# Terminase and a Nanobody: Reasoning Through One Mutation at a Time

The target is Terminase, from Comamonadaceae, and the binder is a nanobody.

Target sequence: MMNSPFMQHMARVSAEREAITSGGGPMSGSAYEMVLAQLYEHTQTLKAIQSVERKVEVKRGMLADYSAYLEGVLAADTGAADQVVTTLMVWHIDAASYDTALQLADYIVRHKLSLPDRFERNVATLLVEEFGEAALKGRMEPGEAGLILAKVAEMTDPLDAHDQARAKLYKAMGYALADRLQDAESDYKTLSLEQAQGAHALLTRALELHAQIGVKKDLERLERRVKELTPPDPST

Starting binder sequence: QVQLQESGGGLVQAGGSLRLSCVASGRTFSLNIMVWFRQAPGKERKFVAAIIVSVTNYAESVKGRFTISRDNAKNTVHLQMNSLKPEDTAVYYCHSVTFSGSLQYWGKGTQVTVSS

Predicted starting complex, target first:
Amino acid sequence: MMNSPFMQHMARVSAEREAITSGGGPMSGSAYEMVLAQLYEHTQTLKAIQSVERKVEVKRGMLADYSAYLEGVLAADTGAADQVVTTLMVWHIDAASYDTALQLADYIVRHKLSLPDRFERNVATLLVEEFGEAALKGRMEPGEAGLILAKVAEMTDPLDAHDQARAKLYKAMGYALADRLQDAESDYKTLSLEQAQGAHALLTRALELHAQIGVKKDLERLERRVKELTPPDPST
Amino acid sequence: QVQLQESGGGLVQAGGSLRLSCVASGRTFSLNIMVWFRQAPGKERKFVAAIIVSVTNYAESVKGRFTISRDNAKNTVHLQMNSLKPEDTAVYYCHSVTFSGSLQYWGKGTQVTVSS
């Protein structure tokens, strides 16, 4: 059940004002404390759910309760340390709400916010791994995966992330470019030179970062495709 | 929607260096695959280098001598060409492809001539 438009407006304005007042320090204020208490209650609800599929469904239903707060914090753009913003970024990824997840990720990265200790990963490692895995598991629309993954790569490129996690992102990007996410049985014979060269570069980088990433056959097929598209001089 | 403009070509002696630039107009540049191609007189257009975000790929004939890089703040891709050989003489084209491959853009080209 959604709050009234007036109540949503007031929640957004209060969050914005508290973010401005907090500046670059820890987030504080009564609107923040109310949302943080709600986050605690929702986290307890999710802990009681055993089924991963059910947990995702319930989590998806919870996201709207944070929209006004998140809009206010993003509008202020002050980078106050904020456990709600960082937790909700992760929940939006889990719920396949990638547009909002990317907006929150941009804010978190630009302001160098840290994840709560319970996530046990830095922001860059979490982003490259969770988005990469989501694409590889077929949770992204294949026609949109390339753009989503490219945004994550650009955002995280200057950041330090675990090699194995970043390898997942590069594998996912290579598969998106090579139309492999759309066709798991692809033999790469329809790829353009740009697609084949780009996918080969991405999968090579993934293999360099993680030898067990599982792309060696893909690389062999891509190399064959590149050779088909790059004929030798006819006079030899 | 995207327009590409190359610059930095010219005449250089073998062993010399040139730096090509490709400036893109339009706002989706940073997420596109950026590619340099070259075309020698009477030959087919050939791949030189590509950059996807920060991941690069090179033709074997230029590895170790050429470096592709991207400056997203300026919507510019560069090709640093060192140890130039007469065989590198060509018109160099900047090429931009969306990640889906459905939209492709070409620059007008810039001439590079390497004298013996």

Structures and outcomes here are all computed: each verdict is a structure prediction model's opinion of the interface, and nothing was measured in a lab.

## 1. L31F, S54V and F99I

What if three binder loops change at once, with L31F in CDR1, S54V in CDR2 and F99I in CDR3? This round is predicted to diminish binding sharply, so the parent sequence stays. S54 hydrogen-bonds to the target's D157, while V54 only touches it. F99 reaches G146, M173, L177 and L202, but I99 keeps G146 alone. F31 gains L147 and loses E154. A lost hydrogen bond and a smaller CDR3 side chain probably both hurt, though the round cannot separate them.

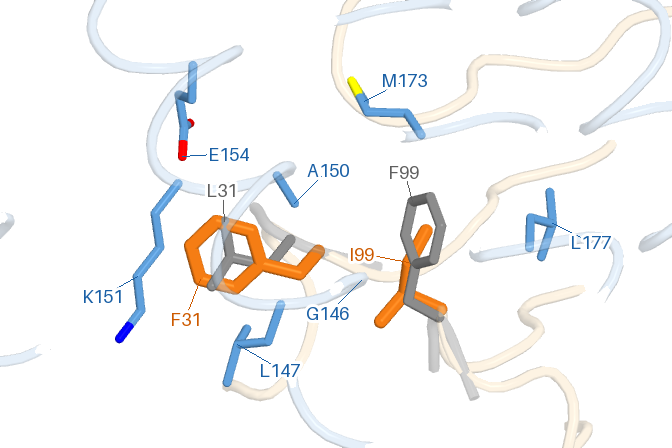
Binder mutations F99I and L31F, old side chains gray and new ones orange, near target residues G146, L147, A150, K151, E154, M173 and L177 in blue. The close-ups each come from a single predicted structure, whose polar contacts are dashed; a bond that most other predictions lack is treated as absent in the text.

## 2. V53L, V55I and N57D

Can CDR2 take two larger aliphatic side chains and an acid, as V53L, V55I and N57D? The modelled interface deteriorates badly, and none of the three is kept. N57 hydrogen-bonds to the target's Q197, at both its side chain and its backbone; D57 loses both bonds and makes one to H200 instead. I55 loses L202, and L53 exchanges D157 for E154. The lost pair of bonds is a likely cause, but the mutations came together and share the blame.

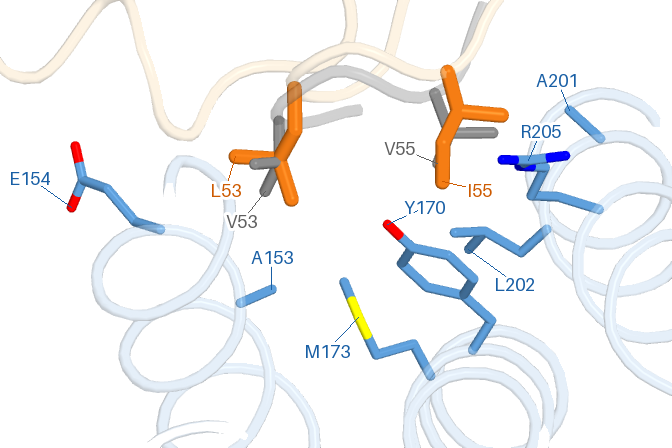
Binder mutations V55I and V53L, with target residues A153, E154, Y170, M173, A201, L202 and R205.

## 3. V97L

V97, in CDR3, rests against the target's E194. What does one extra carbon do in V97L? It is predicted to boost binding, and L97 joins the parent sequence. The listed contacts hardly explain why: L97 touches E194 just as V97 did, and the framework residue F37 even loses its contact there. Perhaps the longer side chain simply covers more of the surface.

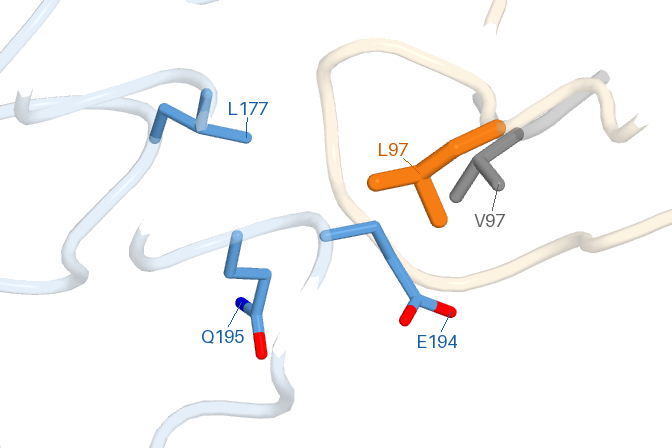
Binder mutation V97L, with target residues L177, E194 and Q195.

## 4. I52V, F99M and Q104S

Now trim I52 in CDR2 to valine, swap the aromatic F99 for methionine, and shorten Q104, late in CDR3, to serine. Does the interface miss what is removed? Apparently not: the modelled interface improves, and all three mutations are carried forward. Yet V52 keeps L202 and loses G198, M99 keeps only G146 and M173 of the five target residues F99 touched, and S104 gives up a glancing contact with E194. L97 does gain Q195. Fewer contacts with a better verdict is a puzzle these contacts don't solve.

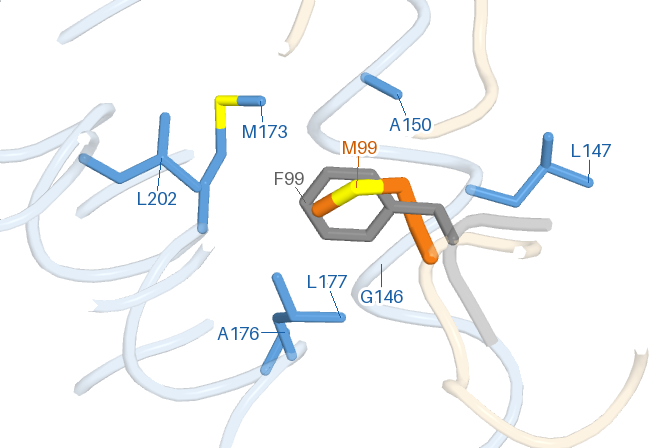
Binder mutation F99M, with target residues G146, L147, A150, M173, A176, L177 and L202.

## 5. M99F

Which of those three mattered? Restoring the aromatic ring alone, as M99F, offers a test. It is predicted to diminish binding, so M99 stays. F99 regains A150, L177 and L202, while L31 loses L147. Methionine therefore seems to be a real part of the previous gain, even though phenylalanine touches more of the target. A flexible, unbranched side chain may suit this pocket better than a rigid ring, but the contact list alone would have suggested the opposite.

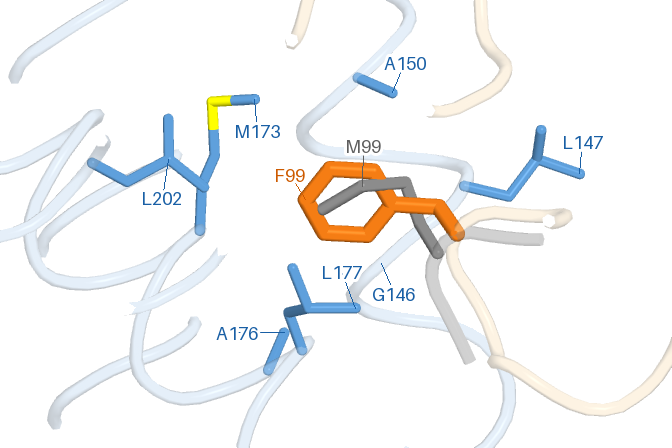
Binder mutation M99F, with target residues G146, L147, A150, M173, A176, L177 and L202.

## 6. T56G

T56, in CDR2, only grazes the target's A201. Is it free to become glycine? No: the modelled interface deteriorates with T56G, and T56 remains. G56 grazes A201 too, so the direct contact is unchanged. The losses lie elsewhere, as L31 leaves L147, V55 leaves L202 and L97 leaves Q195. Glycine makes a backbone more flexible, which may loosen how the loop is held.

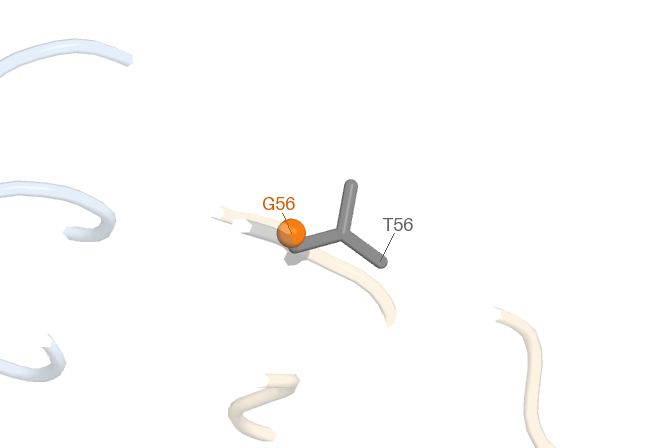
Binder mutation T56G, with no target residue close enough to be drawn.

## 7. S30H, I33W and M99V

Would bulk in CDR1, through S30H and I33W, pair well with a shorter CDR3 side chain, M99V? This combination is predicted to diminish binding greatly, and the parent sequence is unchanged. H30 keeps the hydrogen bond to the target's E154, and W33 adds G198 and L202 to L177. V99, however, loses M173, and both L31 and F47 drop a contact. The large tryptophan may fit poorly, or the short valine may reach too little; the round doesn't say which.

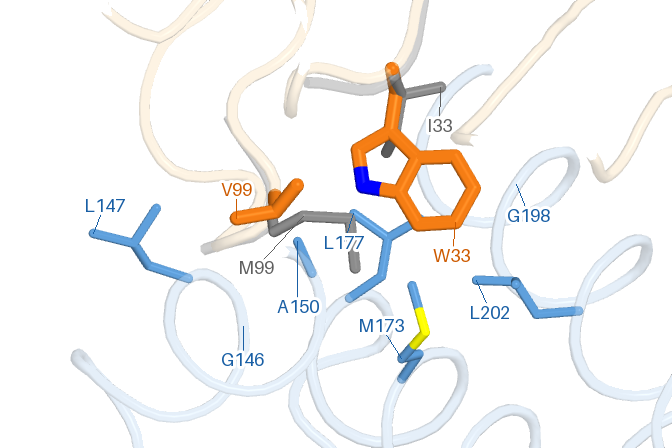
Binder mutations M99V and I33W, with target residues G146, L147, A150, M173, L177, G198 and L202.

## 8. S54D

S54 hydrogen-bonds to the target's D157. Could an acid at that position, S54D, do more? It is predicted to diminish binding, and S54 is retained. D54 does find a hydrogen bond to Y170, but it also places one negative charge close to another at D157. That repulsion probably outweighs the new bond.

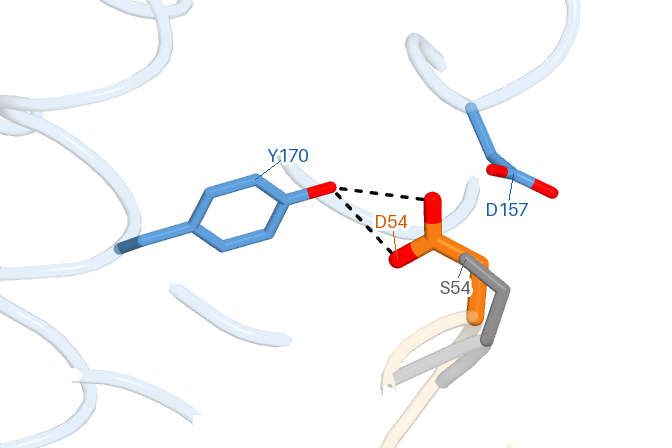
Binder mutation S54D, with target residues D157 and Y170.

## 9. T98L

T98, in CDR3, just brushes the target's L177. Does a greasier T98L settle in there? The modelled interface deteriorates, so T98 is kept. L98 has no lasting contact with the target at all, although the neighbouring M99 picks up L177. A hydrophobic side chain with no partner on the target likely offers little.

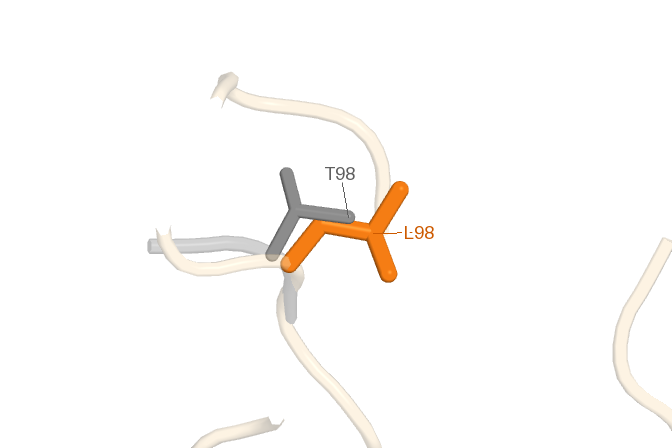
Binder mutation T98L, with no target residue close enough to be drawn.

## 10. V55D

V55, in CDR2, touches Y170, A201, L202 and R205 on the target. With an arginine so near, might V55D gain from opposite charges? The prediction is a steep loss of binding, and V55 stays. The model cannot place D55 reliably, so no partner can be named for it. A charged group is probably a poor replacement for a hydrophobic one beside A201 and L202, whatever R205 might offer.

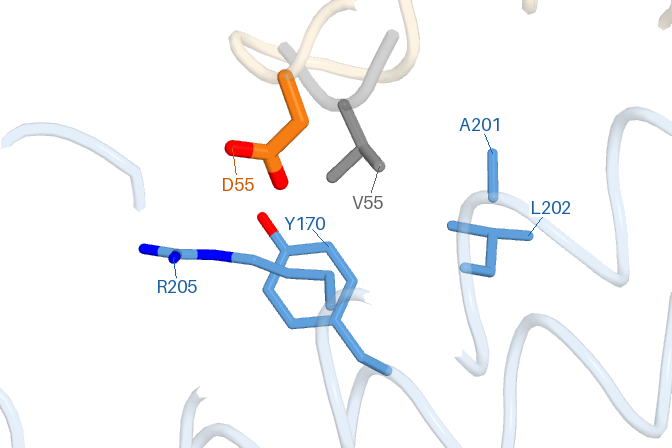
Binder mutation V55D, with target residues Y170, A201, L202 and R205.

## 11. S54I

If an acid fails at position 54, what about a purely hydrophobic side chain, S54I? This too is predicted to diminish binding, and S54 survives again. I54 still touches the target's D157 but cannot hydrogen-bond to it through its side chain. Next door, V53 trades D157 for E154. An aspartate is better matched by a polar group than by a greasy one, which is the likely reason.

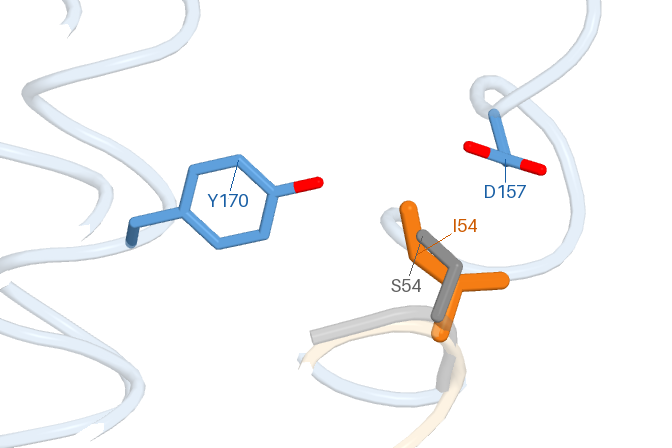
Binder mutation S54I, with target residues D157 and Y170.

## 12. L97Q

L97 lies against E194 and Q195, both polar. Should the binder answer in kind, with L97Q? The modelled interface deteriorates, and L97 remains. Q97 keeps E194, loses Q195 and forms no hydrogen bond to either. Polar neighbours apparently don't guarantee a polar partnership; leucine's hydrophobic cover seems worth more here.

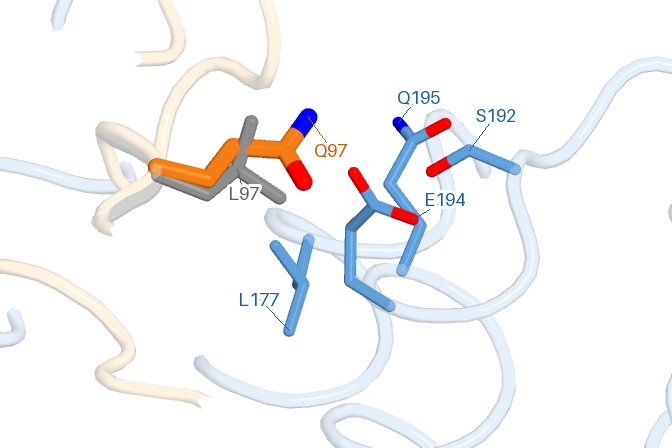
Binder mutation L97Q, with target residues L177, S192, E194 and Q195.

## 13. H95R

H95, in CDR3, hydrogen-bonds to the target's E194. Does a full positive charge, H95R, improve on that? The predicted binding is essentially unchanged, so the parent sequence keeps H95. R95 forms a salt bridge with E194, V35 and F37 gain contacts, and F47 loses L193. One good polar interaction seems to have replaced another, with no net benefit.

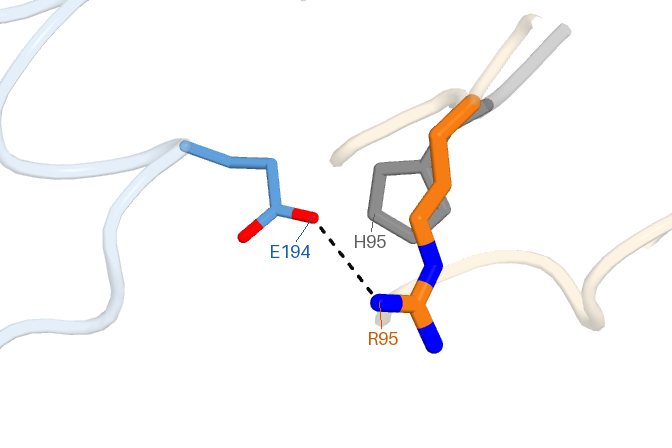
Binder mutation H95R, with target residue E194.

## 14. I33L

I33, in CDR1, touches the target's L177. Can merely moving the branch point, as in I33L, matter? It is predicted to boost binding, and L33 enters the parent sequence. L33 turns from L177 to E194 and G198, while M99 takes up L177. Leucine's different shape may let the two side chains share the surface better.

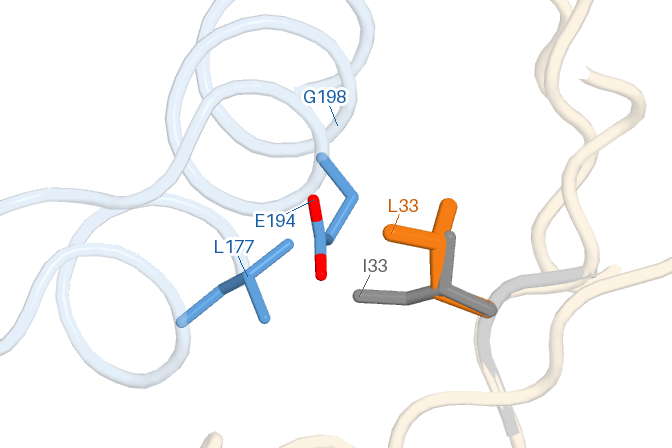
Binder mutation I33L, with target residues L177, E194 and G198.

## 15. V52I

Position 52 went from isoleucine to valine earlier, in company. What does V52I, the reversal, do alone? Next to nothing: the modelled interface holds level, and V52 stays. Either side chain touches the target's L202, and V53 adds E154. The two are similar enough in size and greasiness that the site seems indifferent.

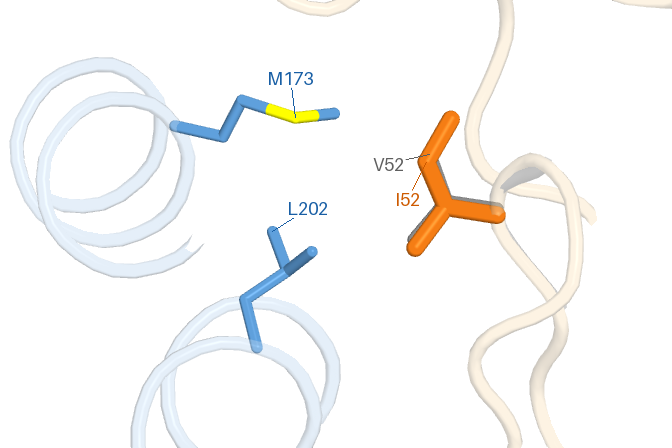
Binder mutation V52I, with target residues M173 and L202.

## 16. S54G, L97R and M99F

What if S54G removes a side chain while L97R adds charge and M99F brings back the ring? Together they are predicted to diminish binding, and none is adopted. G54 loses the hydrogen bond to the target's D157. R97 keeps E194 and Q195, with no salt bridge listed, and F99 adds L202. The missing bond is a plausible cause, but the round doesn't isolate it.

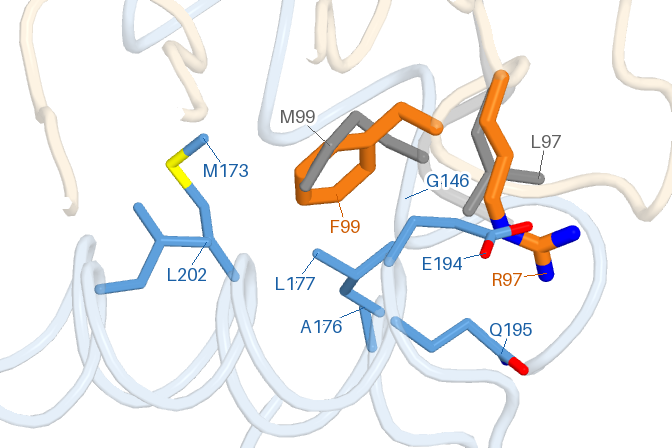
Binder mutations M99F and L97R, with target residues G146, M173, A176, L177, E194, Q195 and L202.

## 17. S30N, V55Y and L97N

Can extra polarity help when spread over three loops, as S30N, V55Y and L97N? The modelled interface deteriorates, and the parent sequence stands. N30 keeps its hydrogen bond to the target's E154, and Y55 gains one to Y170 but loses L202. N97 merely skims L177 and E194, and S54 loses its bond to D157. The shorter, polar N97 probably covers less than leucine, though the blame is shared.

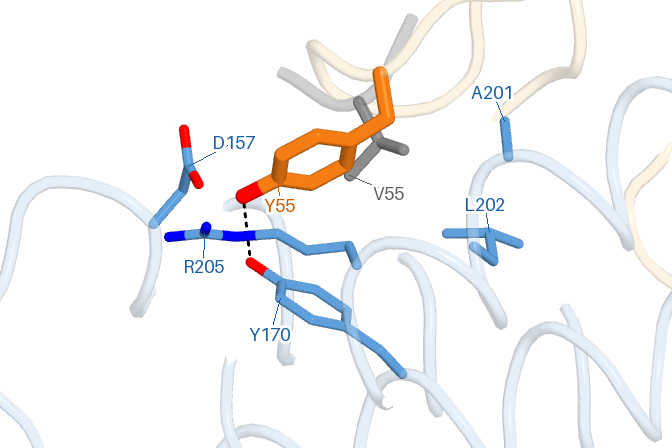
Binder mutation V55Y, with target residues D157, Y170, A201, L202 and R205.

## What this target wants from a binder

The overall best is the parent sequence left after round 14. It carries I33L, I52V, V97L, F99M and Q104S, and is predicted to bind far better than the start.

Final binder sequence: QVQLQESGGGLVQAGGSLRLSCVASGRTFSLNLMVWFRQAPGKERKFVAAIVVSVTNYAESVKGRFTISRDNAKNTVHLQMNSLKPEDTAVYYCHSLTMSGSLSYWGKGTQVTVSS

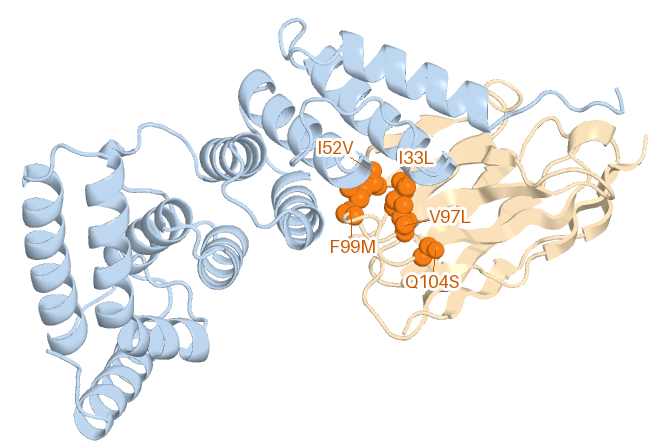
The whole final complex, target in pale blue and binder in pale orange, with the side chains that differ from the start as orange spheres.

The predictions favor a hydrophobic core with polar contacts around it. Position 97 wants leucine: valine and glutamine each do worse alone, and arginine and asparagine do worse in company. Position 99 favors methionine over phenylalanine, while isoleucine and valine appear only in losing combinations. Leucine beats isoleucine at 33, and 52 accepts valine or isoleucine. Keep valine at 55, where aspartate alone is severely unfavorable and isoleucine and tyrosine fall in losing groups.

Around that core, serine at 54 should keep its hydrogen bond to the target's D157; every replacement tried there loses, two of them alone. N57 probably deserves the same care for its bonds to Q197, and at 95 histidine or arginine can answer E194. Avoid new acids on the binder near the target's D157, and don't assume that positions with slight contact, such as 56 and 98, are free to change. Above all, don't just count contacts: M99 touches less than F99, yet is predicted to serve better.